Student: The target is 5-hydroxyisourate hydrolase: MGRLTTHVLDTAAGTPGKGMSVTLHKIVDNRRETLKTVVTNHDGRCDQPLLEGADFAVGVYELEFAAGDYFRAQGTQLPEPAFLDVVPLRFGIADVNAHYHVPLLVSPWSYSTYRGS

The starting binder is an antibody Fv: VH: QVQLVQSGAEVKKPGSSVKVSCKASGYTSTNVIISWVRQAPGQGLEYLGYILDFIPPANYNEKFKGRVTITADKSTSTAYMELSSLRSEDTAVYYCARTDFKKKKGGGLDVWGQGTMVTVSS VL: DVVMTQSPLSLPVTLGQPASISCRSSQSLQVNPGNAFLNWFQQRPGQSPRRLIYKLSNLDSGVPDRFSGSGSGTDFTLKISRVEAEDVGVYYCMQTLTLIYTFGQGTKLEIK

Co-folded model of the target and the binder:
């Protein structure tokens, strides 16, 4: 049984990205259909999978990470506008039996992701 | 208790390549970054790039423009750095270093390997 | 790219006296007051670098309290209140503001 998870790592502080807002969309006809918004926990993860069970389906999705708000809440001084404010990650789910782990490594000036399991 | 153990010294000719290994022990292979840093004789530290959780893809310092390749084997908790088209100025000690995101305290590069001397001579 | 500049590059010190090393960044590393995206490392002769201080002023485990880090914005200082023989080596600052970290040039501390 497949599921979708994420994990935010703050590479500037070298800590989990606790308290970051993450919004999940499904992409239907090139439009975003918002499914949920959650906040990362003390480990930089979501308390529940973002998708699981019947909701975990083949399709194109997008995660939006509120990185600018996160760094501002820490007191980080960002330019206006911030270089990274909302970081979008658009990806496909093709296998309903697979685990999709889509982490975000982020600092005020750069980010990285990959597909884990 | 955490250790990073690197492969032994290498002597190479210009134009060849070298692959240095870095084996992590004493911890889990998740939520960690393994970074590569080099130091030419009498010179400072240069950051080459890193790999997260021993799973590709790696991220690179653009200065090294595709000559460096960072890979890993998650099953053995081993990271690798390969430098191709070697030049005499690539003579340096190559270090791996770790960032552990599981710790509350944070920061980067908290554990370093012993270093691997790579000598490029004609 | 965030450029890190250290001074002095060579620092001879008398045993028991204080030492101070300066580090400047090309961009602000400031977080909240008393915090910054800046680490300090020590490299003793013939050894690998060792982290001393993370996030501006937090001492790593096993680092003596004669070491301290301070600063704000783009200007940072590593201090040793009383230099001991074991403190000989090269000291590096490093920014963590970007995913690809950059180091200062290093400051060689020697006993005169």
């Amino acid at each position: 049984m497949g599921r979708l998870t994420t994990h935010v790592l703050d590479t500037a502080a070298g800590t989990p990205g606790k308290g970051m807002s993450v919004t999940l969309h499904k992409i239907v006809d090139n439009r975003r259909e918002t499914l949920k918004t959650v906040v990362t926990n003390h480990d930089g993860r979501c308390d529940q999978p973002l998708l699981e069970g019947a909701d975990f389906a083949v399709g194109v999705y997008e995660l939006e990470f509120a990185a600018g708000d996160y760094f501002r809440a820490q007191g980080t001084q960002l330019p206006e506008p911030a270089f990274l404010d909302v970081v979008p990650l658009r990806f496909g789910i093709a296998d309903v039996n697979a685990h999709y782990h889509v982490p975000l490594l982020v600092s005020p000036w750069s980010y990285s992701t990959y597909r884990g399991s | 208790q955490v250790q990073l153990v690197q492969s032994g010294a290498e002597v190479k000719k210009p134009g060849s390549s070298v692959k240095v290994s870095c084996k992590a022990s004493g911890y889990t292979s998740t939520n960690v970054i393994i970074s590569w840093v080099r130091q030419a004789p009498g010179q400072g530290l240069e950051y080459l790039g890193y790999i997260l959780d021993f799973i590709p893809p790696a991220n690179y310092n653009e200065k090294f423009k595709g000559r460096v390749t960072i890979t890993a084997d998650k099953s053995t908790s081993t990271a690798y750095m390969e430098l191709s088209s070697l030049r005499s100025e690539d003579t340096a000690v190559y270090y791996c270093a770790r960032t552990d995101f599981k710790k509350k305290k944070g920061g980067g590069l908290d554990v370093w390997g012993q270093g691997t001397m790579v000598t490029v001579s004609s | 790219d965030v450029v890190m500049t250290q001074s002095p590059l060579s620092l001879p010190v008398t045993l028991g006296q204080p030492a101070s090393i300066s580090c400047r960044s090309s961009q602000s590393l400031q977080v909240n007051p008393g915090n910054a995206f800046l680490n300090w490392f020590q490299q003793r002769p013939g050894q690998s670098p060792r982290r001393l201080i993370y996030k501006l002023s937090n001492l790593d485990s096993g680092v003596p309290d004669r070491f301290s880090g301070s600063g704000s914005g783009t200007d940072f200082t590593l201090k040793i209140s009383r230099v001991e023989a074991e403190d000989v080596g090269v000291y590096y600052c490093m920014q963590t503001l970007t995913l690809i970290y950059t180091f200062g040039q290093g400051t060689k501390l020697e006993i005169k």

Where do they meet?

Tutor: The site spans target strands and loops, chiefly His7 to Thr15 and Leu105 to Tyr114, along with Arg45 and Gln74 to Gln77. The heavy chain covers target Leu9, Leu105 and Tyr114 and reaches Arg45, while the light chain meets target Ala12, Thr76, Pro108 and Trp109. Numbering is sequential along each chain, without an antibody numbering scheme. All structures and outcomes here are computational predictions about the interface, not measurements.

Student: With the starting design as the baseline, what does light T96A do?

Tutor: The modelled interface deteriorates sharply. Light Thr96, in CDR-L3, rests against target Ala12 and hydrogen-bonds to its backbone. With alanine, no reliable pose emerges, which suggests that threonine's hydroxyl or branched shape helps anchor the loop.

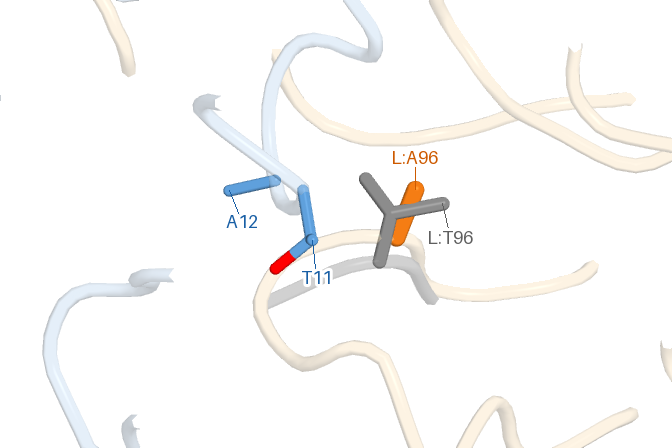
Light T96A is laid onto the earlier pose beside target Thr11 and Ala12, with the old side chain gray, the new one orange and target residues blue. These views use one predicted model apiece and draw its polar contacts as dashes; the discussion ignores those that don't recur across predictions.

Student: What about heavy G108P?

Tutor: The modelled interface improves greatly, and this becomes the baseline. The CDR-H3 glycine has no lasting target contact, whereas proline sits against target Ala13. Heavy Gly107 loses its backbone hydrogen bond to that alanine, while light Asn32 gains one to target Gly75. Proline probably helps by adding nonpolar surface and restricting a flexible loop.

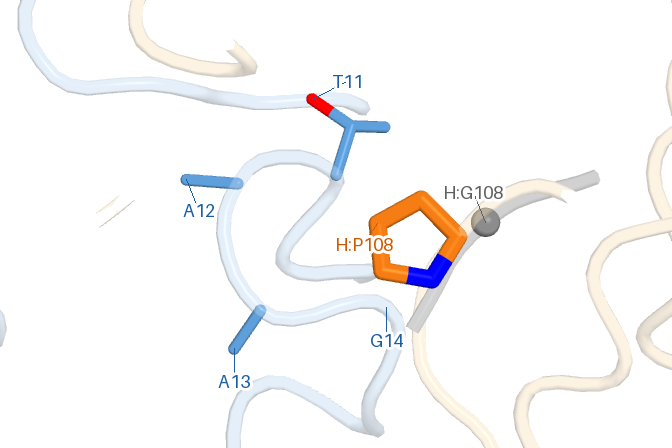
Heavy G108P is shown with target Thr11 to Gly14.

Student: And light F37L?

Tutor: It is expected to hurt. Light Phe37, in CDR-L1, touches target Ala12, Thr76 and Pro108. Leucine no longer reaches Thr76, and heavy Pro108 loses target Ala13. The cost may come from that disturbance of neighbouring packing.

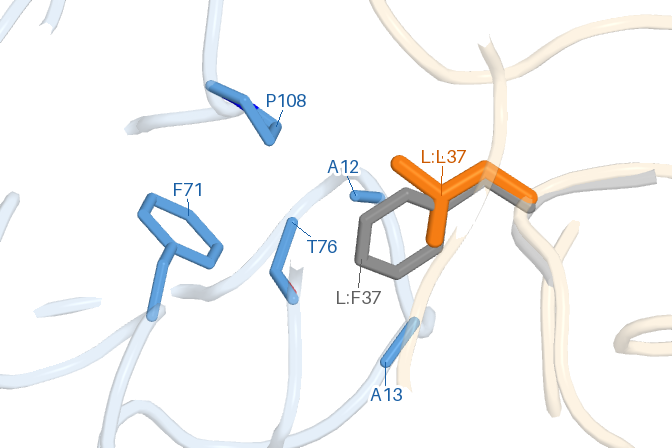
Light F37L appears among target Ala12, Ala13, Thr76 and Pro108.

Student: How do heavy F101T, light Q27F and light Q30T fare together?

Tutor: They are predicted to be very damaging, leaving no dependable pose. In the baseline, heavy Phe101 lies across target Leu9, Thr11, Gly14 and Thr15, light Gln27 meets target Trp109, and light Gln30 meets target Gln77. Losing the broad CDR-H3 ring is a plausible cause, but this variant cannot separate the substitutions.

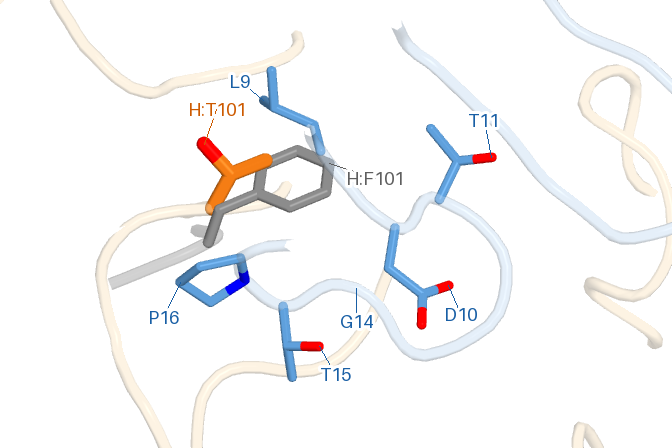
Heavy F101T is shown near target Leu9, Thr11, Gly14 and Thr15.

Student: What of heavy L52M with light N32T and F37S?

Tutor: The modelled interface deteriorates greatly. Heavy Met52 keeps leucine's contacts with target Leu9, Leu105 and Tyr114. Light Thr32, however, loses the backbone bond to target Gly75, light Ser37 only grazes target Ala12, and heavy Pro108 again loses target Ala13. The CDR-L1 substitutions look the likelier cause.

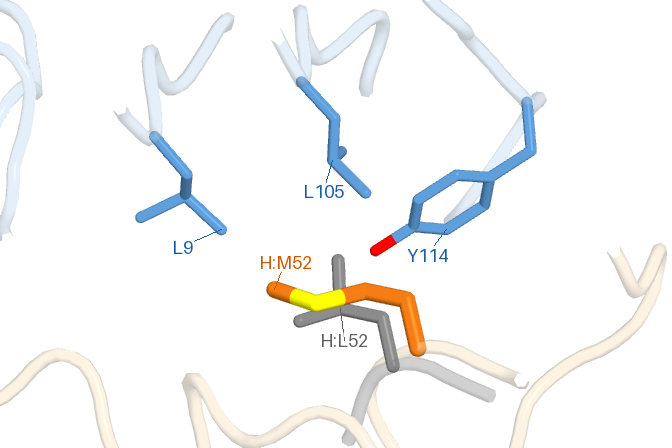
Heavy L52M faces target Leu9, Leu105 and Tyr114.

Student: What happens with light T98H?

Tutor: This is expected to hurt. Threonine only skims target Ser107, Trp109 and Ser110, while histidine settles against Trp109. Meanwhile the heavy chain's contacts rearrange: some form, but its Asn31 loses a bond to target Arg45, and its packing against target Leu9 and Tyr114 thins. Those losses may outweigh the gains.

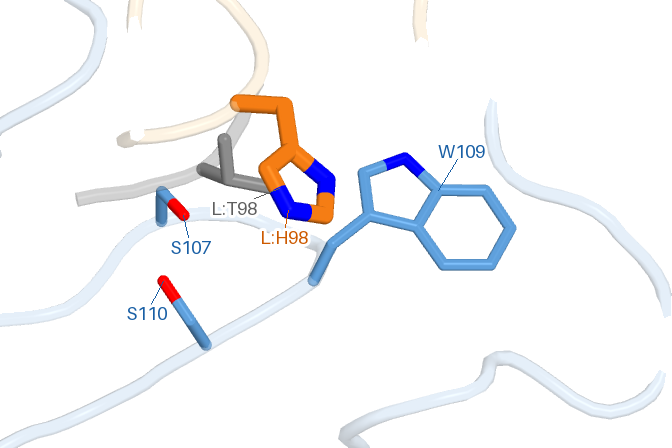
Light T98H is drawn with target Ser107, Trp109 and Ser110.

Student: And heavy G107Y with light F37I and L97N?

Tutor: The combination is predicted to be advantageous and becomes the baseline. Heavy Tyr107 lies against target Thr11 and Gly14 and bonds to the Thr11 backbone, where glycine offers little. Light Asn97 trades leucine's contacts with target Pro108 and Trp109 for hydrogen bonds to target Ser107 and Ser110. Light Ile37 retains only target Ala12. The pose also shifts, bringing heavy Asn31 to target Asp43, so no single substitution earns the credit.

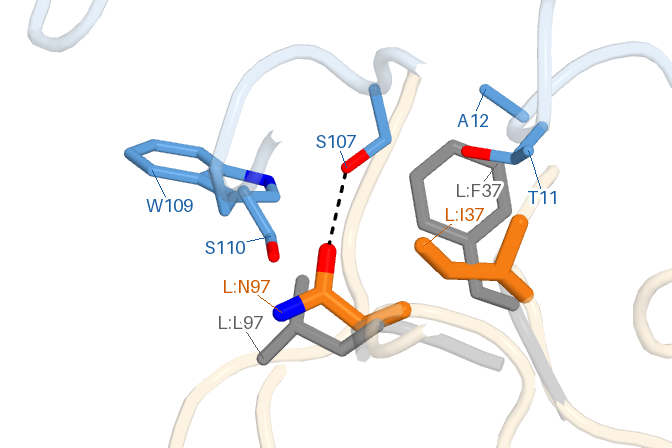
Light L97N and F37I appear near target Ala12, Ser107 and Ser110, with the old binder laid onto the new pose.

Student: From there, what does light I37Y do?

Tutor: The modelled interface deteriorates. Tyrosine reaches beyond target Ala12 to Ala13, Thr76 and Pro108, and hydrogen-bonds to Thr76. But the pose moves, and heavy Asn31 exchanges its bonds to target His7 and Asp43 for one to Arg45. A fuller local fit apparently carries a cost elsewhere in this background.

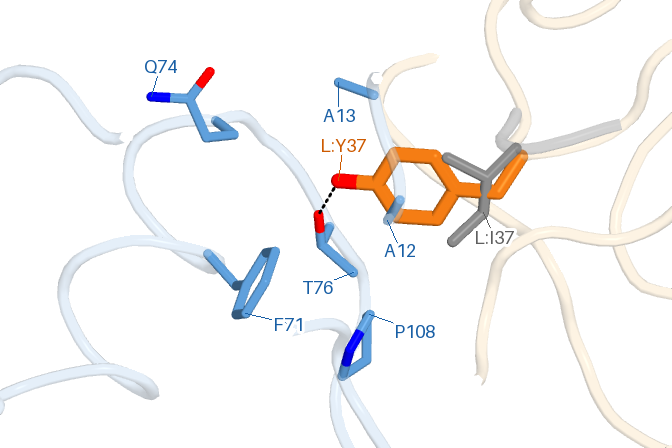
Light I37Y is shown with target Ala12, Ala13, Thr76 and Pro108, the old binder overlaid on the new pose.

Student: How about heavy D53S with light P33E and T98V?

Tutor: They are expected to hurt badly, and the complex cannot be placed with confidence. Serine cannot keep the salt bridge between heavy Asp53 and target Arg45. Light Pro33 and Thr98 only brush target Gln77 and Ser110, respectively, so the lost charge is a reasonable but unproven suspect.

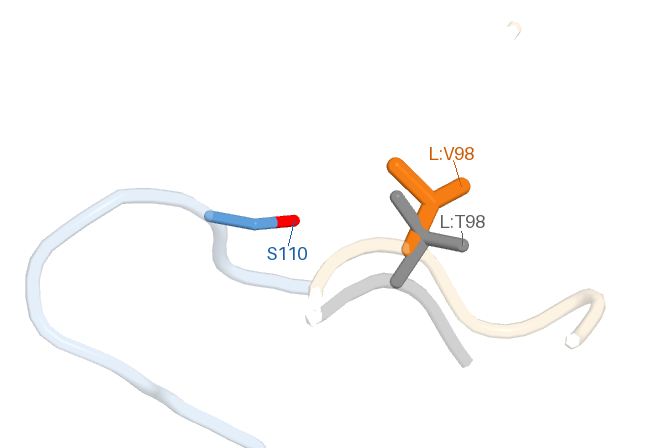
Light T98V is laid onto the earlier pose beside target Ser110.

Student: What follows from heavy F101S and Y107L with light N32L?

Tutor: The prediction is severely damaging, again without a trustworthy pose. The variant removes the aromatic rings covering target Thr11 and Gly14, plus the light Asn32 amide that bonds to the backbone of target Gln77. Any of these losses could contribute.

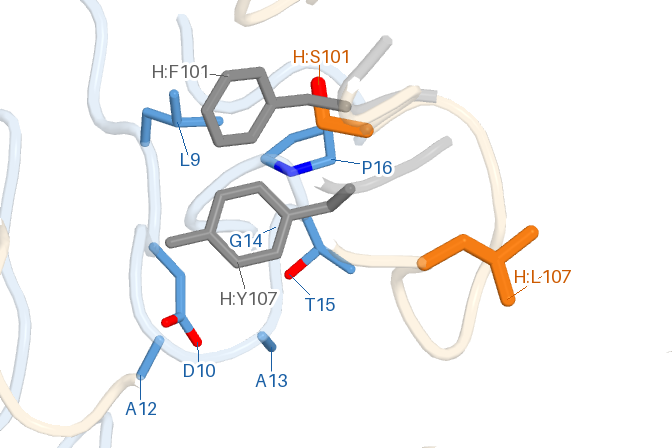
Heavy F101S and Y107L appear with target Leu9, Ala13, Gly14 and Thr15.

Student: And heavy F101V alone?

Tutor: The modelled interface deteriorates drastically, with no credible pose. This isolates heavy Phe101. Valine is hydrophobic too, but is probably too short to span the surface from target Leu9 to Gly14 and Thr15. A flat ring can lie close over glycine's exposed backbone.

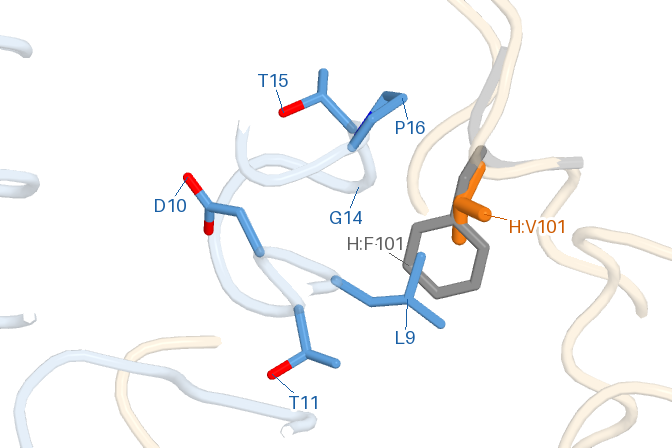
Heavy F101V is drawn against target Leu9, Thr11, Gly14 and Thr15.

Student: What about heavy K104D and Y107G with light N97L?

Tutor: That is expected to hurt greatly. Heavy position 104 makes no stable contact either way. Heavy Gly107 gives up tyrosine's hold on target Thr11 for a backbone bond to Gly14, and light Leu97 returns from the target serines to Pro108 and Trp109. The pose shifts, and heavy Asp53 loses its salt bridge to target Arg45. The blame cannot be apportioned.

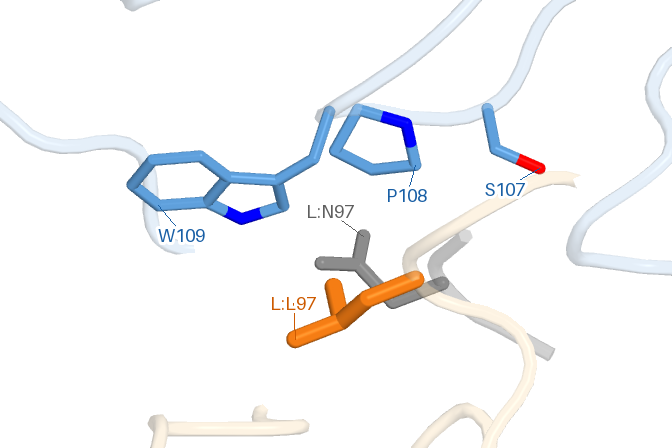
Light N97L is shown near target Ser107, Pro108 and Trp109, with the old binder laid onto the new pose.

Student: How do heavy N31D and Y107G fare with light I37Y?

Tutor: The modelled interface improves, making this the baseline. In a shifted pose, heavy Asp31 of CDR-H1 rests against target His7 and forms a salt bridge with Arg45, replacing asparagine's bonds to His7 and Asp43. Light Tyr37 bonds to target Thr76 and widens its coverage, while heavy Gly107 makes only glancing contact. Since light I37Y alone is predicted to hurt, context matters. Perhaps the new charge, or the room glycine leaves, suits the pose that accompanies tyrosine.

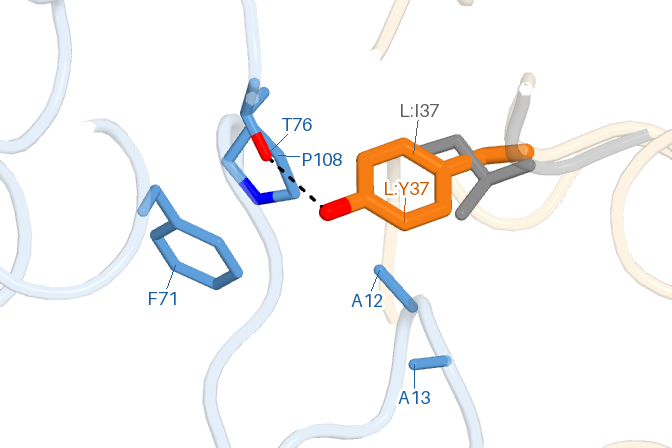
Light I37Y appears among target Ala12, Ala13, Thr76 and Pro108, the old binder superimposed on the new pose.

Student: What do light Q27F, V31Y and T98Y do?

Tutor: They are predicted to be highly damaging. Light Phe27 loses glutamine's hydrogen bond and contact with target Trp109. Light Tyr31 swaps valine's fit against target Gly75 and Thr76 for a backbone bond to Thr76. Light Tyr98 gains contact with target Trp109 and Ser110, but heavy Pro108 loses target Ala13. Together, the larger rings may unsettle the loops.

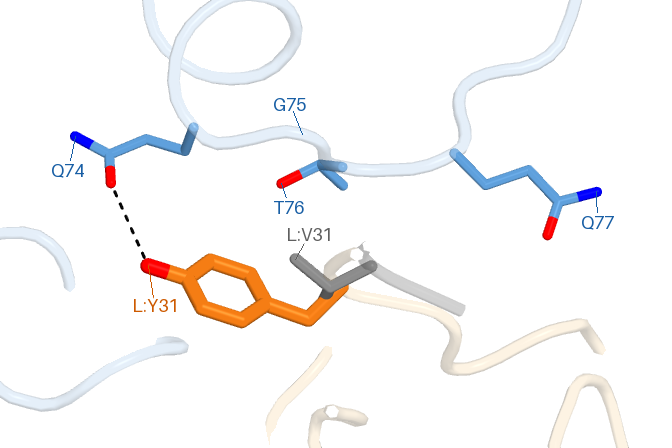
Light V31Y is shown beside target Gln74 to Gln77.

Student: And heavy P57L with light Q27G and N32Y?

Tutor: These are predicted to be tolerated, with about the same result, so the baseline stays. Heavy Leu57 still meets target Tyr114. Light Tyr32 keeps the bond to target Gly75, which uses only backbone atoms, and also touches Gln77. Light Gly27 loses target Trp109, a contact that seems either dispensable or offset by gains elsewhere.

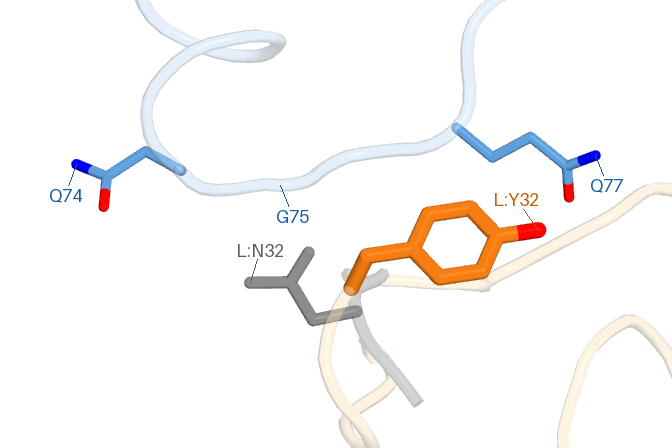
Light N32Y is drawn with target Gln74, Gly75 and Gln77.

Student: What about heavy P57I and G107L with light Y101F?

Tutor: The modelled interface deteriorates steeply. Heavy Ile57 retains target Tyr114, and heavy Leu107, like glycine, scarcely reaches target Ala13 and Gly14. Light Phe101 lacks the hydroxyl that bonds to the backbone of target Thr11. That is the clearest loss, though its effect is not isolated.

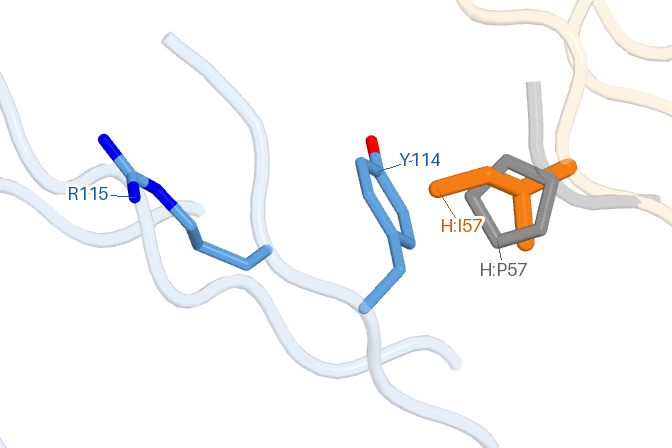
Heavy P57I appears beside target Tyr114 and Arg115.

Student: And light Y37H?

Tutor: It is predicted to be tolerated, changing little, and the baseline stands. Histidine keeps target Ala12 and Pro108 but loses Ala13 and Thr76, so tyrosine's hydrogen bond to Thr76 appears inessential.

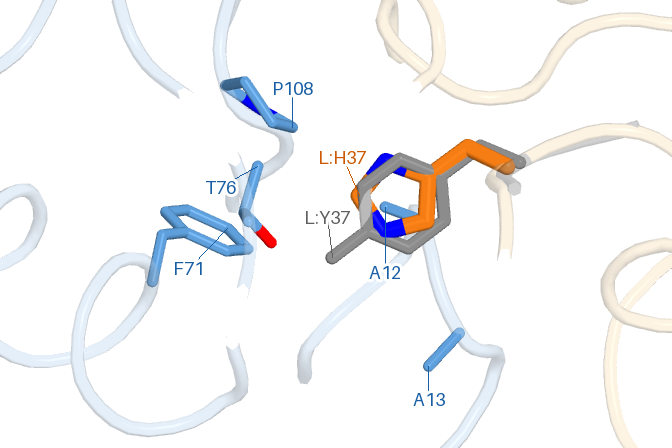
Light Y37H is shown among target Ala12, Ala13, Thr76 and Pro108.

Student: Which design comes out best overall?

Tutor: The one carrying heavy N31D and G108P with light F37Y and L97N. Its interface is confidently modelled and greatly improved over the start: VH: QVQLVQSGAEVKKPGSSVKVSCKASGYTSTDVIISWVRQAPGQGLEYLGYILDFIPPANYNEKFKGRVTITADKSTSTAYMELSSLRSEDTAVYYCARTDFKKKKGGPLDVWGQGTMVTVSS VL: DVVMTQSPLSLPVTLGQPASISCRSSQSLQVNPGNAYLNWFQQRPGQSPRRLIYKLSNLDSGVPDRFSGSGSGTDFTLKISRVEAEDVGVYYCMQTNTLIYTFGQGTKLEIK

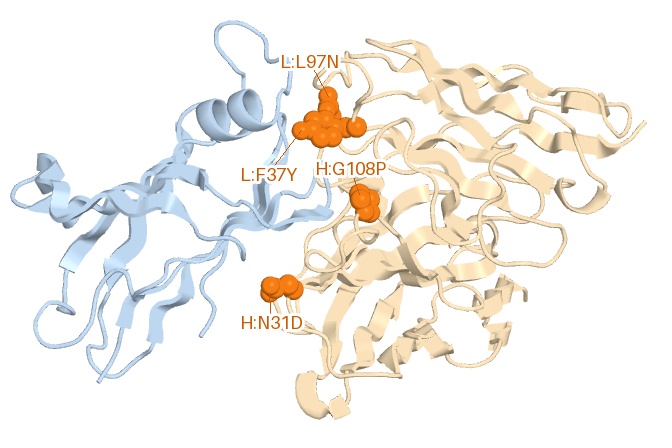
The final complex shows the target in pale blue and the binder in pale orange, with side chains that differ from the start as orange spheres.

Student: So what does this target want from a binder?

Tutor: The predictions favor a close fit around target Leu9 to Thr15. Single substitutions support an aromatic ring at heavy 101, proline at heavy 108 and threonine at light 96. Combined substitutions suggest, less firmly, a tyrosine hydroxyl at light 101, asparagine at light 97 and an acidic residue near target Arg45, such as heavy Asp31. Heavy Tyr50 and Leu52 and light Leu99 cover target Leu105, though none is varied alone. At light 37, tyrosine or histidine suits the final pose, but the preference depends on the other residues present.

The predictions disfavor shrinking heavy Phe101, removing groups that bond to the backbone of target Thr11 and Ala12, and placing a ring at light 98. Above all, they favor judging each added contact by what happens to the rest of the interface.